The target is an ABM domain-containing protein from Peronosporaceae: MVYTIVVNLHAKDGKDVEEQLRVKLAEASQTYSKDAGVIGWHPMQNTSDARKWTIIERYDQESSVVHHRENPEYKAFAGALIALLENGQESLDVHQFKEL

The starting binder is an antibody Fv: VH: QVQLVQSGAEVKKPGASVKVSCKASGYTDTKAALHWVRQAPGQGLEWMGWIRPSDGETNYAQKVQGRVTMTADTSTSTAYMDLRSLRSDDTAVYYCARLNVEYDEFVWGQGTTVTVSS VL: DIVMTQTPLSLSVTPGQPASISCKSSQSFLSSVLLDRLYWYLQKPGQPPQLLIYEVSERFSGVPDRFSGSGSGTDFTLKISRVEAEDVGIYYCMQLFNKIATFGQGTKVEIK

Co-folded model of the target and the binder:
């Protein structure tokens, strides 16, 4: 059963923030897609609002999320991402799904 | 530094309403949520909901949904919690707590004792 | 709805001995972009809660290093390496997720 996490975020205003997010999310996508149990890690930018981004995280099972978070780069990435958000972790909405 | 100062103790009868105020002193970020938490005598902490002062968005705990209204006046840096149709089991200390998003921590008010007795 | 379960609910400790409090969440809120917003508070009589630990393991400013937090997923622990008289009170864990604060039932710590 594929376990999916959808993360919606709202970035600070500014083209420099947008470019930093694009780079960081693309790098994270490359890195995390190689972690065991990660089927996909897909950052996407909203076409109507450049400050809104969505990440689709797909895992082969729920416990694989735990293994992914054991990656030593996890806290550094999360901290750097949070610093680019309009209102810190308050600008993140996280929802969990079982794929049909 | 930000301090939260709440209104004084209230004694109410069942069926009445109470409105507790929470005034921020110092600089505040109105985009951060302000939470209300209560504690009945000898009991644990119970989250009641939050308001975002900048746009008035609210989210209420299911247990108090329909009886609570949270408001904020950004011009006076004051938030309010209005609880209606009071019952004796609403007797509690009511706290406001403001999230400091920069440090990811809450600043708490001193608490307001509300006693509901017939 | 999330439930935070603390054990034990009451703890009587000889001065200078360690204490350990467990907090279990009914639901895991893991993602690659979210830091765990798990807090530990101490509440002394007639006072609002005082922050001890935020983000699972980070000590708040001025909190003695005898307090430590650990855990991940659904299982979190607060440890006091050497309980002192000033540590008496009720300890709460709290998880903040999507702006909802969920408290454990509390653990009363007292000196025997």
């Amino acid at each position: 059963m594929v376990y999916t996490i959808v993360v919606n975020l709202h970035a600070k205003d500014g083209k420099d923030v947008e470019e930093q997010l694009r780079v960081k999310l693309a790098e994270a996508s490359q890195t995390y897609s190689k972690d065991a149990g990660v089927i996909g890690w897909h950052p996407m930018q909203n076409t109507s609002d450049a400050r809104k981004w969505t990440i689709i995280e797909r895992y082969d099972q729920e416990s694989s999320v735990v293994h992914h978070r054991e990656n030593p780069e996890y806290k550094a990435f999360a901290g750097a991402l949070i610093a680019l958000l309009e209102n810190g972790q308050e600008s993140l909405d996280v929802h969990q799904f079982k794929e049909l | 530094q930000v301090q939260l100062v709440q209104s004084g103790a209230e004694v109410k009868k069942p069926g009445a309403s109470v409105k507790v105020s929470c005034k921020a002193s110092g600089y505040t970020d109105t985009k951060a949520a302000l939470h209300w938490v209560r504690q009945a005598p000898g009991q644990g902490l119970e989250w009641m909901g939050w308001i975002r002062p900048s746009d008035g968005e609210t989210n209420y705990a299911q247990k108090v949904q329909g009886r609570v209204t949270m408001t904020a006046d950004t011009s006076t840096s004051t938030a309010y919690m209005d609880l209606r149709s009071l019952r004796s089991d609403d007797t509690a200390v009511y706290y406001c707590a403001r999230l400091n998003v920069e440090y990811d921590e809450f600043v708490w008010g001193q608490g307001t004792t509300v006693t509901v007795s017939s | 709805d999330i439930v935070m379960t603390q054990t034990p609910l009451s703890l009587s400790v000889t001065p200078g001995q360690p204490a350990s409090i467990s907090c279990k969440s009914s639901q895991s809120f893991l993602s690659s972009v979210l830091l765990d917003r798990l807090y530990w508070y101490l509440q002394k009589p007639g006072q609002p809660p005082q922050l001890l630990i935020y983000e699972v393991s980070e000590r708040f400013s001025g909190v003695p290093d005898r307090f430590s937090g650990s855990g991940s997923g659904t299982d979190f622990t607060l440890k006091i390496s050497r309980v002192e008289a000033e540590d008496v009170g009720i300890y709460y864990c709290m998880q903040l997720f999507n702006k909802i604060a969920t408290f454990g039932q509390g653990t009363k710590v007292e000196i025997k």

The site combines target strands, which carry Val7, Trp41, Ile55, Glu57 and Leu92 to Gln96, with helices bearing Arg69, Tyr74, Ala78, Leu81, Ile82, Gln89 and Glu90, and a loop containing Glu86 and Asn87. At the start, light-chain CDR1 reaches both strands and helices, light-chain CDR3 meets target Glu90 and Val94, and the heavy chain touches target Glu86, Asn87 and Glu90. Numbering is sequential along each chain and follows no antibody scheme. All structures and binding outcomes described here come from computational prediction, and none has been measured.

Trial 1 introduces light-chain p.Phe29Tyr/p.Leu34Ala, and the prediction is that binding strengthens. Light-chain Phe29 only grazes target Gln96, whereas tyrosine rests on Val94 and hydrogen-bonds through its backbone to Arg69. The alanine gives up leucine's packing on target Leu92 and Val94 and its bond to Tyr74, but keeps the backbone bond to Arg69. Light-chain Ser31 trades a bond to target Tyr74 for one to Glu57, and light-chain Val33 reaches target Ile55, suggesting that the loop settles differently. Both swaps are kept.

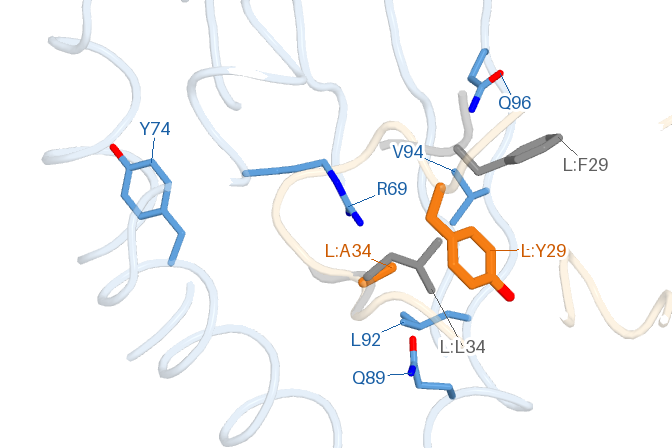
Light-chain p.Phe29Tyr/p.Leu34Ala is shown with old side chains gray, new ones orange and target residues, including Arg69, Leu92 and Val94, blue. These views use one predicted model apiece and draw its polar contacts as dashes; the description keeps to bonds found in a majority of the models.

In trial 2, the light-chain p.Tyr29Glu/p.Leu35Asp variant is predicted to bind less strongly than the best design so far. Both positions keep their backbone hydrogen bonds, but the glutamate loses tyrosine's contact with target Val94, and the aspartate loses leucine's packing on Lys75, Ala78 and Ile82. Carboxylates are probably poor substitutes on these largely nonpolar surfaces, and the pair is discarded.

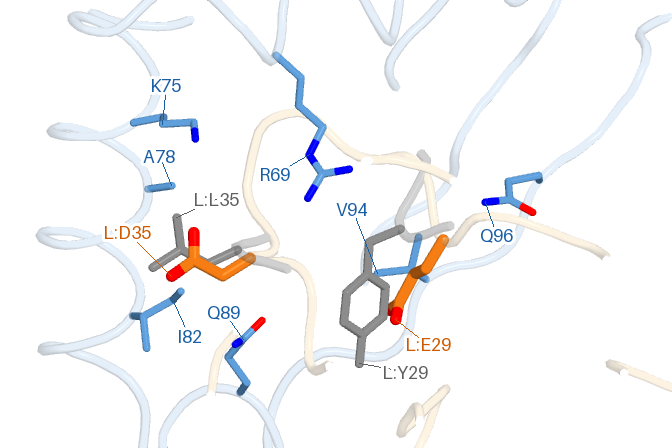
Light-chain p.Tyr29Glu/p.Leu35Asp is shown with target Arg69, Lys75, Ala78, Ile82 and Val94.

With heavy-chain p.Lys31Ser/light-chain p.Val33Trp in trial 3, modelled binding gets worse. The serine replaces a salt bridge to target Glu86 with hydrogen bonds to Asn87. The tryptophan keeps valine's hydrophobic partners, including target Val7, Trp41 and Ile55, and adds Leu9, Tyr74, Ala78 and Leu92. It also bonds to target Glu57, while light-chain Ser31 stops doing so. Either the lost salt bridge or crowding in the pocket could outweigh the added contacts. Neither swap is kept.

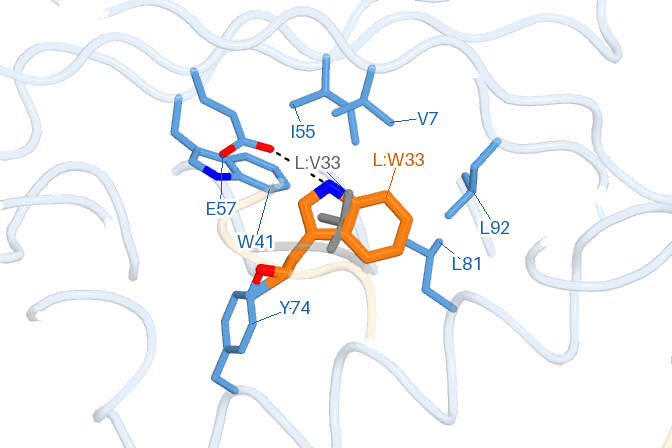
Light-chain p.Val33Trp is shown among target Val7, Trp41, Ile55, Glu57 and Leu81.

Trial 4 tests heavy-chain p.Asp29Asn/light-chain p.Arg37Gln, which is expected to strengthen binding. The asparagine hydrogen-bonds to target Asn87, which the aspartate scarcely reaches. Heavy-chain Lys31 gains packing on target Glu86 and a backbone bond to Asn87, although it also approaches the like-charged Arg51. The glutamine stays against target Gln89 but gives up arginine's salt bridge to Glu90. A closer fit to the target loop may offset that loss, and both swaps carry forward.

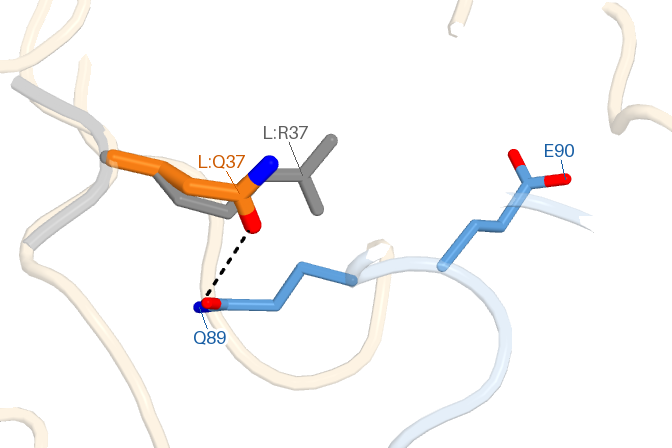
Light-chain p.Arg37Gln is shown beside target Gln89 and Glu90.

In trial 5, the light-chain p.Leu35Gln/p.Asn98Pro variant is computed to bind far less strongly than the best design so far. The glutamine still meets target Ile82 but leaves Lys75 and Ala78. Light-chain Asn98 lies against target Asp93 and hydrogen-bonds to the Val94 backbone, whereas proline, which has no donor, makes no stable contact. Bonds from heavy-chain Asn29 to target Asn87 and from light-chain Gln27 to target Gln96 also disappear, and the pair is dropped.

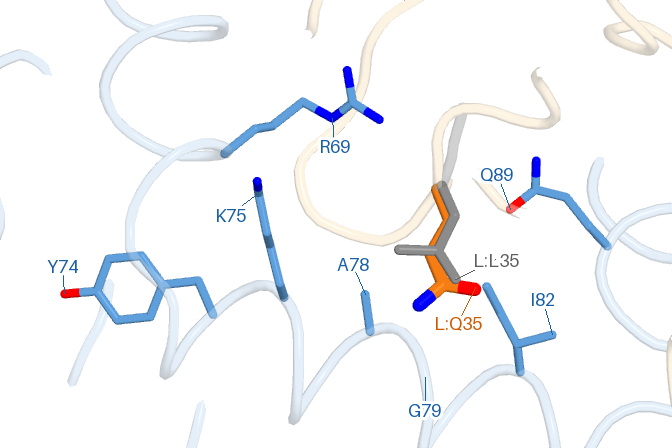
Light-chain p.Leu35Gln is shown with target Lys75, Ala78, Ile82 and Gln89.

For heavy-chain p.Ala33Arg/light-chain p.Lys99Asn in trial 6, predicted binding gets better. Both swaps act on target Glu90. The alanine offers it only a backbone hydrogen bond, to which arginine adds a salt bridge and a bond to the glutamate's own backbone. The asparagine keeps lysine's packing and also bonds to that backbone. Gripping one acidic residue from both chains plausibly explains the gain, and both swaps are retained.

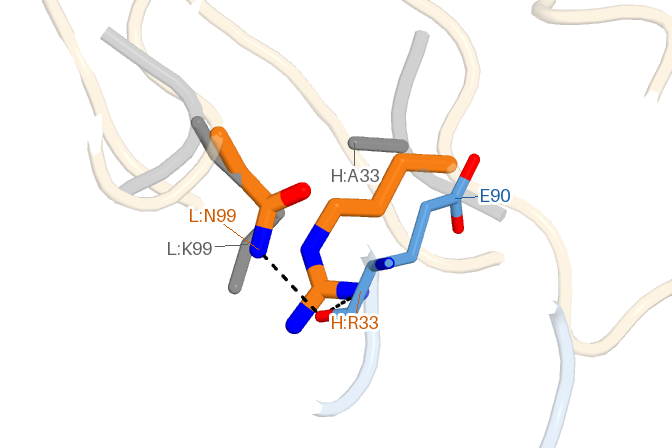
Heavy-chain p.Ala33Arg/light-chain p.Lys99Asn is shown around target Glu90.

Trial 7 applies heavy-chain p.Ala32Arg/p.Arg33Leu, and the prediction is that binding stays about the same. The leucine packs against target Glu90 but cannot form a salt bridge. The new arginine, replacing an alanine with little contact, takes over that bridge and bonds to the backbone of target Asn87. The positive charge seems able to work from either position, but the best design so far is unchanged.

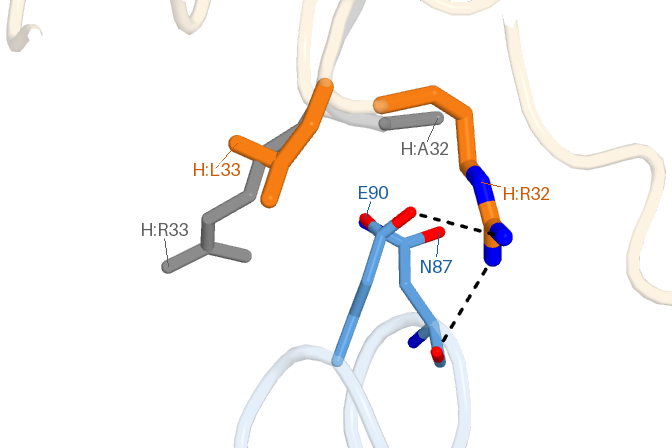
Heavy-chain p.Ala32Arg/p.Arg33Leu is shown with target Asn87 and Glu90.

In trial 8, the heavy-chain p.Asn29Gln/light-chain p.Asn98Leu variant is predicted to bind far less strongly than the best design so far. Glutamine keeps the amide chemistry but, one methylene longer, loses the hydrogen bond to target Asn87. Leucine touches target Val94 without bonding to its backbone. Heavy-chain Lys31 and light-chain Asn99 lose hydrogen bonds too, suggesting that the disturbance spreads to neighbours. Both swaps are set aside.

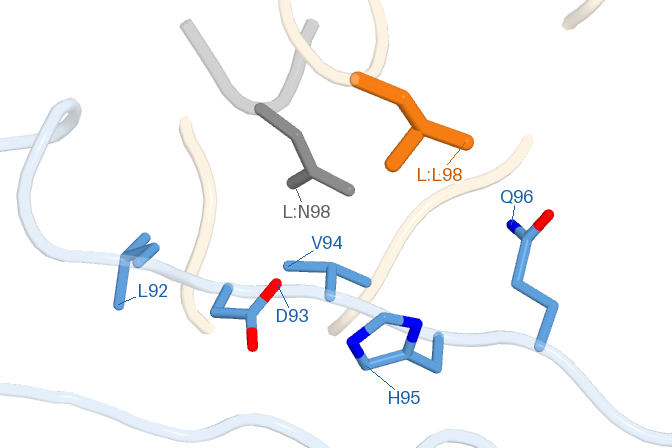
Light-chain p.Asn98Leu is shown along target Leu92 to Gln96.

With light-chain p.Ala34Leu/p.Asn98Met in trial 9, computed binding gets much worse. The restored leucine adds packing on target Gln89, Leu92 and Val94, but light-chain Ser31 loses target Val94 and light-chain Val33 loses target Ile55. Methionine replaces asparagine's bond to the target Val94 backbone with simple packing. Nonpolar contact apparently does not compensate, and neither swap is kept.

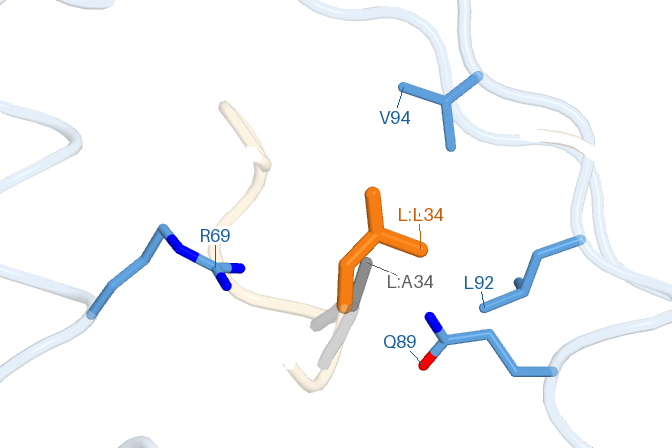
Light-chain p.Ala34Leu is shown with target Arg69, Gln89, Leu92 and Val94.

Trial 10 makes heavy-chain p.Arg33Glu/light-chain p.Leu30Glu, which is expected to weaken binding. The heavy-chain swap turns the salt bridge with target Glu90 into a pairing of like charges. The light-chain glutamate gains a hydrogen bond to target Tyr3, but loses leucine's contact with Val65 and sits near the acidic Glu62. Repulsion at either place is a likely cause, and the pair is discarded.

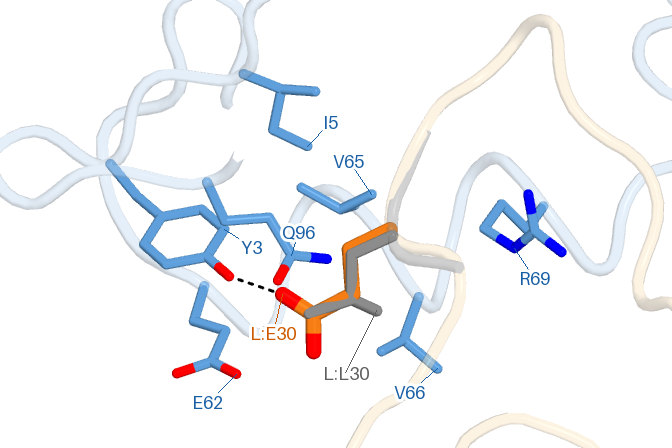
Light-chain p.Leu30Glu is shown with target Tyr3, Glu62, Val65 and Gln96.

In trial 11, the heavy-chain p.Arg33Pro/light-chain p.Asn98Asp variant is modelled as binding far less strongly than the best design so far. Proline touches target Glu90 but makes none of arginine's polar bonds. Aspartate matches asparagine in shape, yet lacks its donor group, loses the bond to the target Val94 backbone and puts a negative charge beside Asp93. Shape alone therefore appears insufficient, and both swaps are dropped.

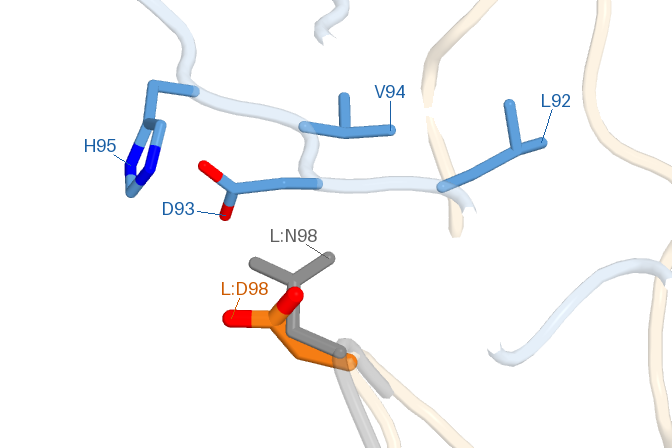
Light-chain p.Asn98Asp is shown along target Leu92 to His95.

For heavy-chain p.Arg33Ala/light-chain p.Gln37Arg in trial 12, predicted binding gets worse. Both swaps restore starting residues. The alanine retains only its backbone bond to target Glu90, while the arginine loses glutamine's hydrogen bond to Gln89 without recovering its original salt bridge. Target Glu90 is left with no charged partner, which may explain the decline. Neither reversion is kept.

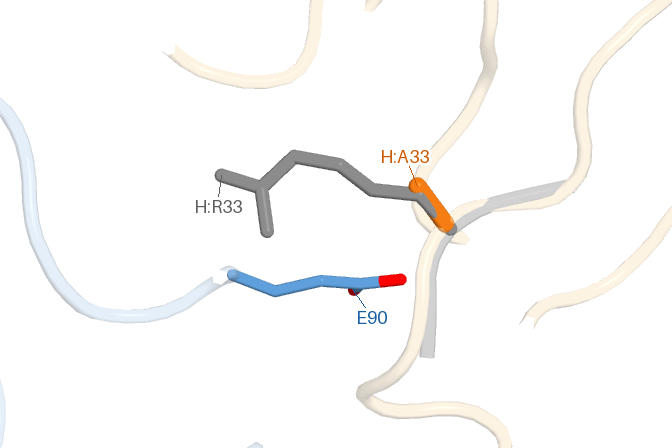
Heavy-chain p.Arg33Ala is shown beside target Glu90.

Trial 13 tests heavy-chain p.Ala32Leu/light-chain p.Ala34Phe, and the prediction is that binding weakens. The leucine gains packing on target Asn87, but neighbouring heavy-chain Lys31 loses its backbone bond to that residue and its packing on target Glu86. The phenylalanine adds a backbone bond to target Tyr74 with no steady packing for its ring, and light-chain Ser31 leaves target Val94. The added bulk may displace useful contacts, and the pair is set aside.

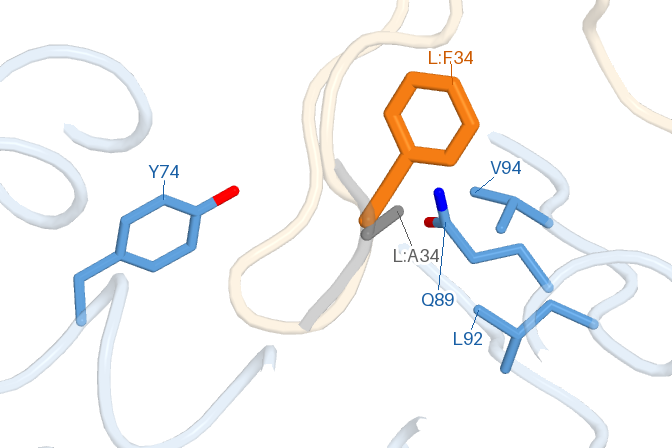
Light-chain p.Ala34Phe is shown with target Tyr74, Gln89, Leu92 and Val94.

In trial 14, the light-chain p.Val33Leu/p.Ala34Glu variant is computed to bind far less strongly than the best design so far. The leucine keeps valine's pocket contacts and adds target Phe77. The glutamate lies against target Gln89 and Val94 and loses the backbone bond to Arg69, as does light-chain Ser31. A charge on nonpolar surface, a larger pocket residue, or both may unseat the loop. Neither swap is retained.

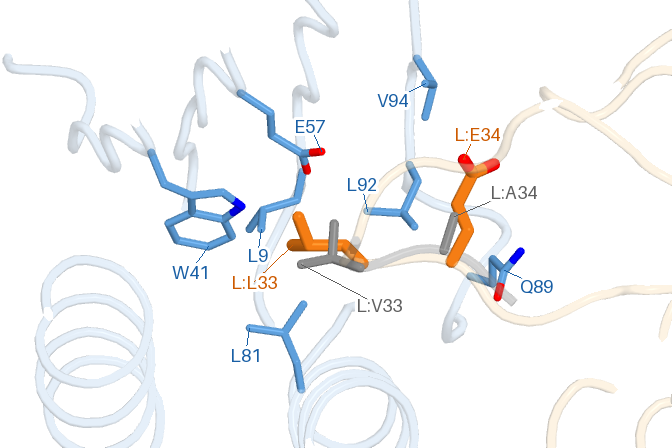
Light-chain p.Val33Leu/p.Ala34Glu is shown with target Trp41, Leu81, Gln89 and Val94.

With heavy-chain p.Arg33Tyr/light-chain p.Asn98Arg in trial 15, modelled binding gets much worse. The tyrosine rests on target Glu90 and keeps the bond from its own backbone, but the salt bridge is gone. The light-chain arginine only brushes target Val94 and His95. Although rich in hydrogen-bond donors, it is probably too long to reproduce asparagine's geometry. The pair is discarded.

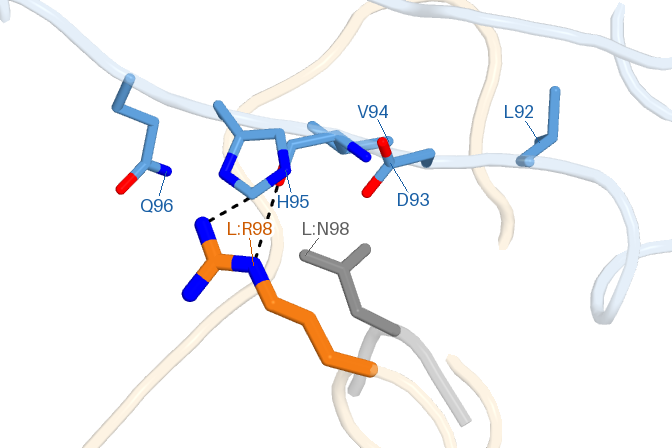
Light-chain p.Asn98Arg is shown with target Asp93, Val94 and His95.

Trial 16 introduces heavy-chain p.Arg33Ala/light-chain p.Tyr29Phe, which is expected to weaken binding. Alanine again removes the side-chain bonds to target Glu90. Phenylalanine leaves target Val94 and only skims Gln96, although light-chain Phe97 picks up contact with Val94. The tyrosine hydroxyl has no evident target partner, so the contacts do not explain this shift. Neither swap is kept.

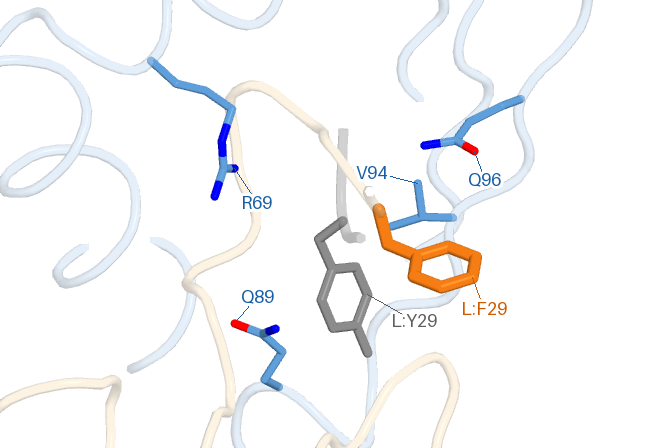
Light-chain p.Tyr29Phe is shown with target Arg69, Gln89, Val94 and Gln96.

The best design overall comes from trial 6 and carries heavy-chain p.Asp29Asn/p.Ala33Arg and light-chain p.Phe29Tyr/p.Leu34Ala/p.Arg37Gln/p.Lys99Asn. It is predicted to bind far better than the starting design, and its interface is modelled with confidence.

Its sequence is: VH: QVQLVQSGAEVKKPGASVKVSCKASGYTNTKARLHWVRQAPGQGLEWMGWIRPSDGETNYAQKVQGRVTMTADTSTSTAYMDLRSLRSDDTAVYYCARLNVEYDEFVWGQGTTVTVSS VL: DIVMTQTPLSLSVTPGQPASISCKSSQSYLSSVALDQLYWYLQKPGQPPQLLIYEVSERFSGVPDRFSGSGSGTDFTLKISRVEAEDVGIYYCMQLFNNIATFGQGTKVEIK

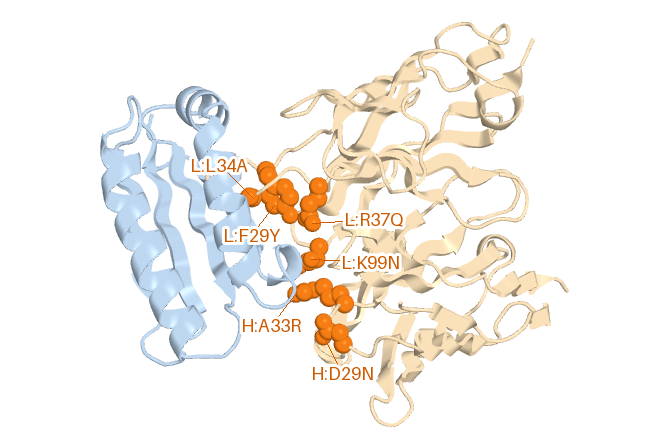
The final complex is shown with the target pale blue, the binder pale orange and side chains that differ from the start as orange spheres.

Because every trial pairs two swaps, preferences at single positions are inferences. The most consistent is for light-chain Asn98, whose short, neutral amide bonds to the target Val94 backbone: every variant replacing it is predicted to bind far worse. The predictions also favor an arginine facing target Glu90 from heavy-chain position 33, or possibly 32. Around it they favor neutral amides, with heavy-chain Asn29, light-chain Gln37 and light-chain Asn99 bonding to target Asn87, Gln89 and Glu90, respectively.

Light-chain CDR1 carries much of the remaining interface. There the predictions favor Tyr29, Leu30 and Leu35 for packing, Ser31 and Ser32 for hydrogen bonds to target Glu57, a compact Val33 in the hydrophobic pocket and a small Ala34 whose backbone meets target Arg69. Light-chain Asp36 forms a salt bridge with the same arginine but is never varied. The predictions disfavor acidic side chains near target Glu62, Glu90 or Asp93 or on nonpolar patches, extra bulk at light-chain positions 33 and 34, and added packing that costs an existing hydrogen bond to the target backbone.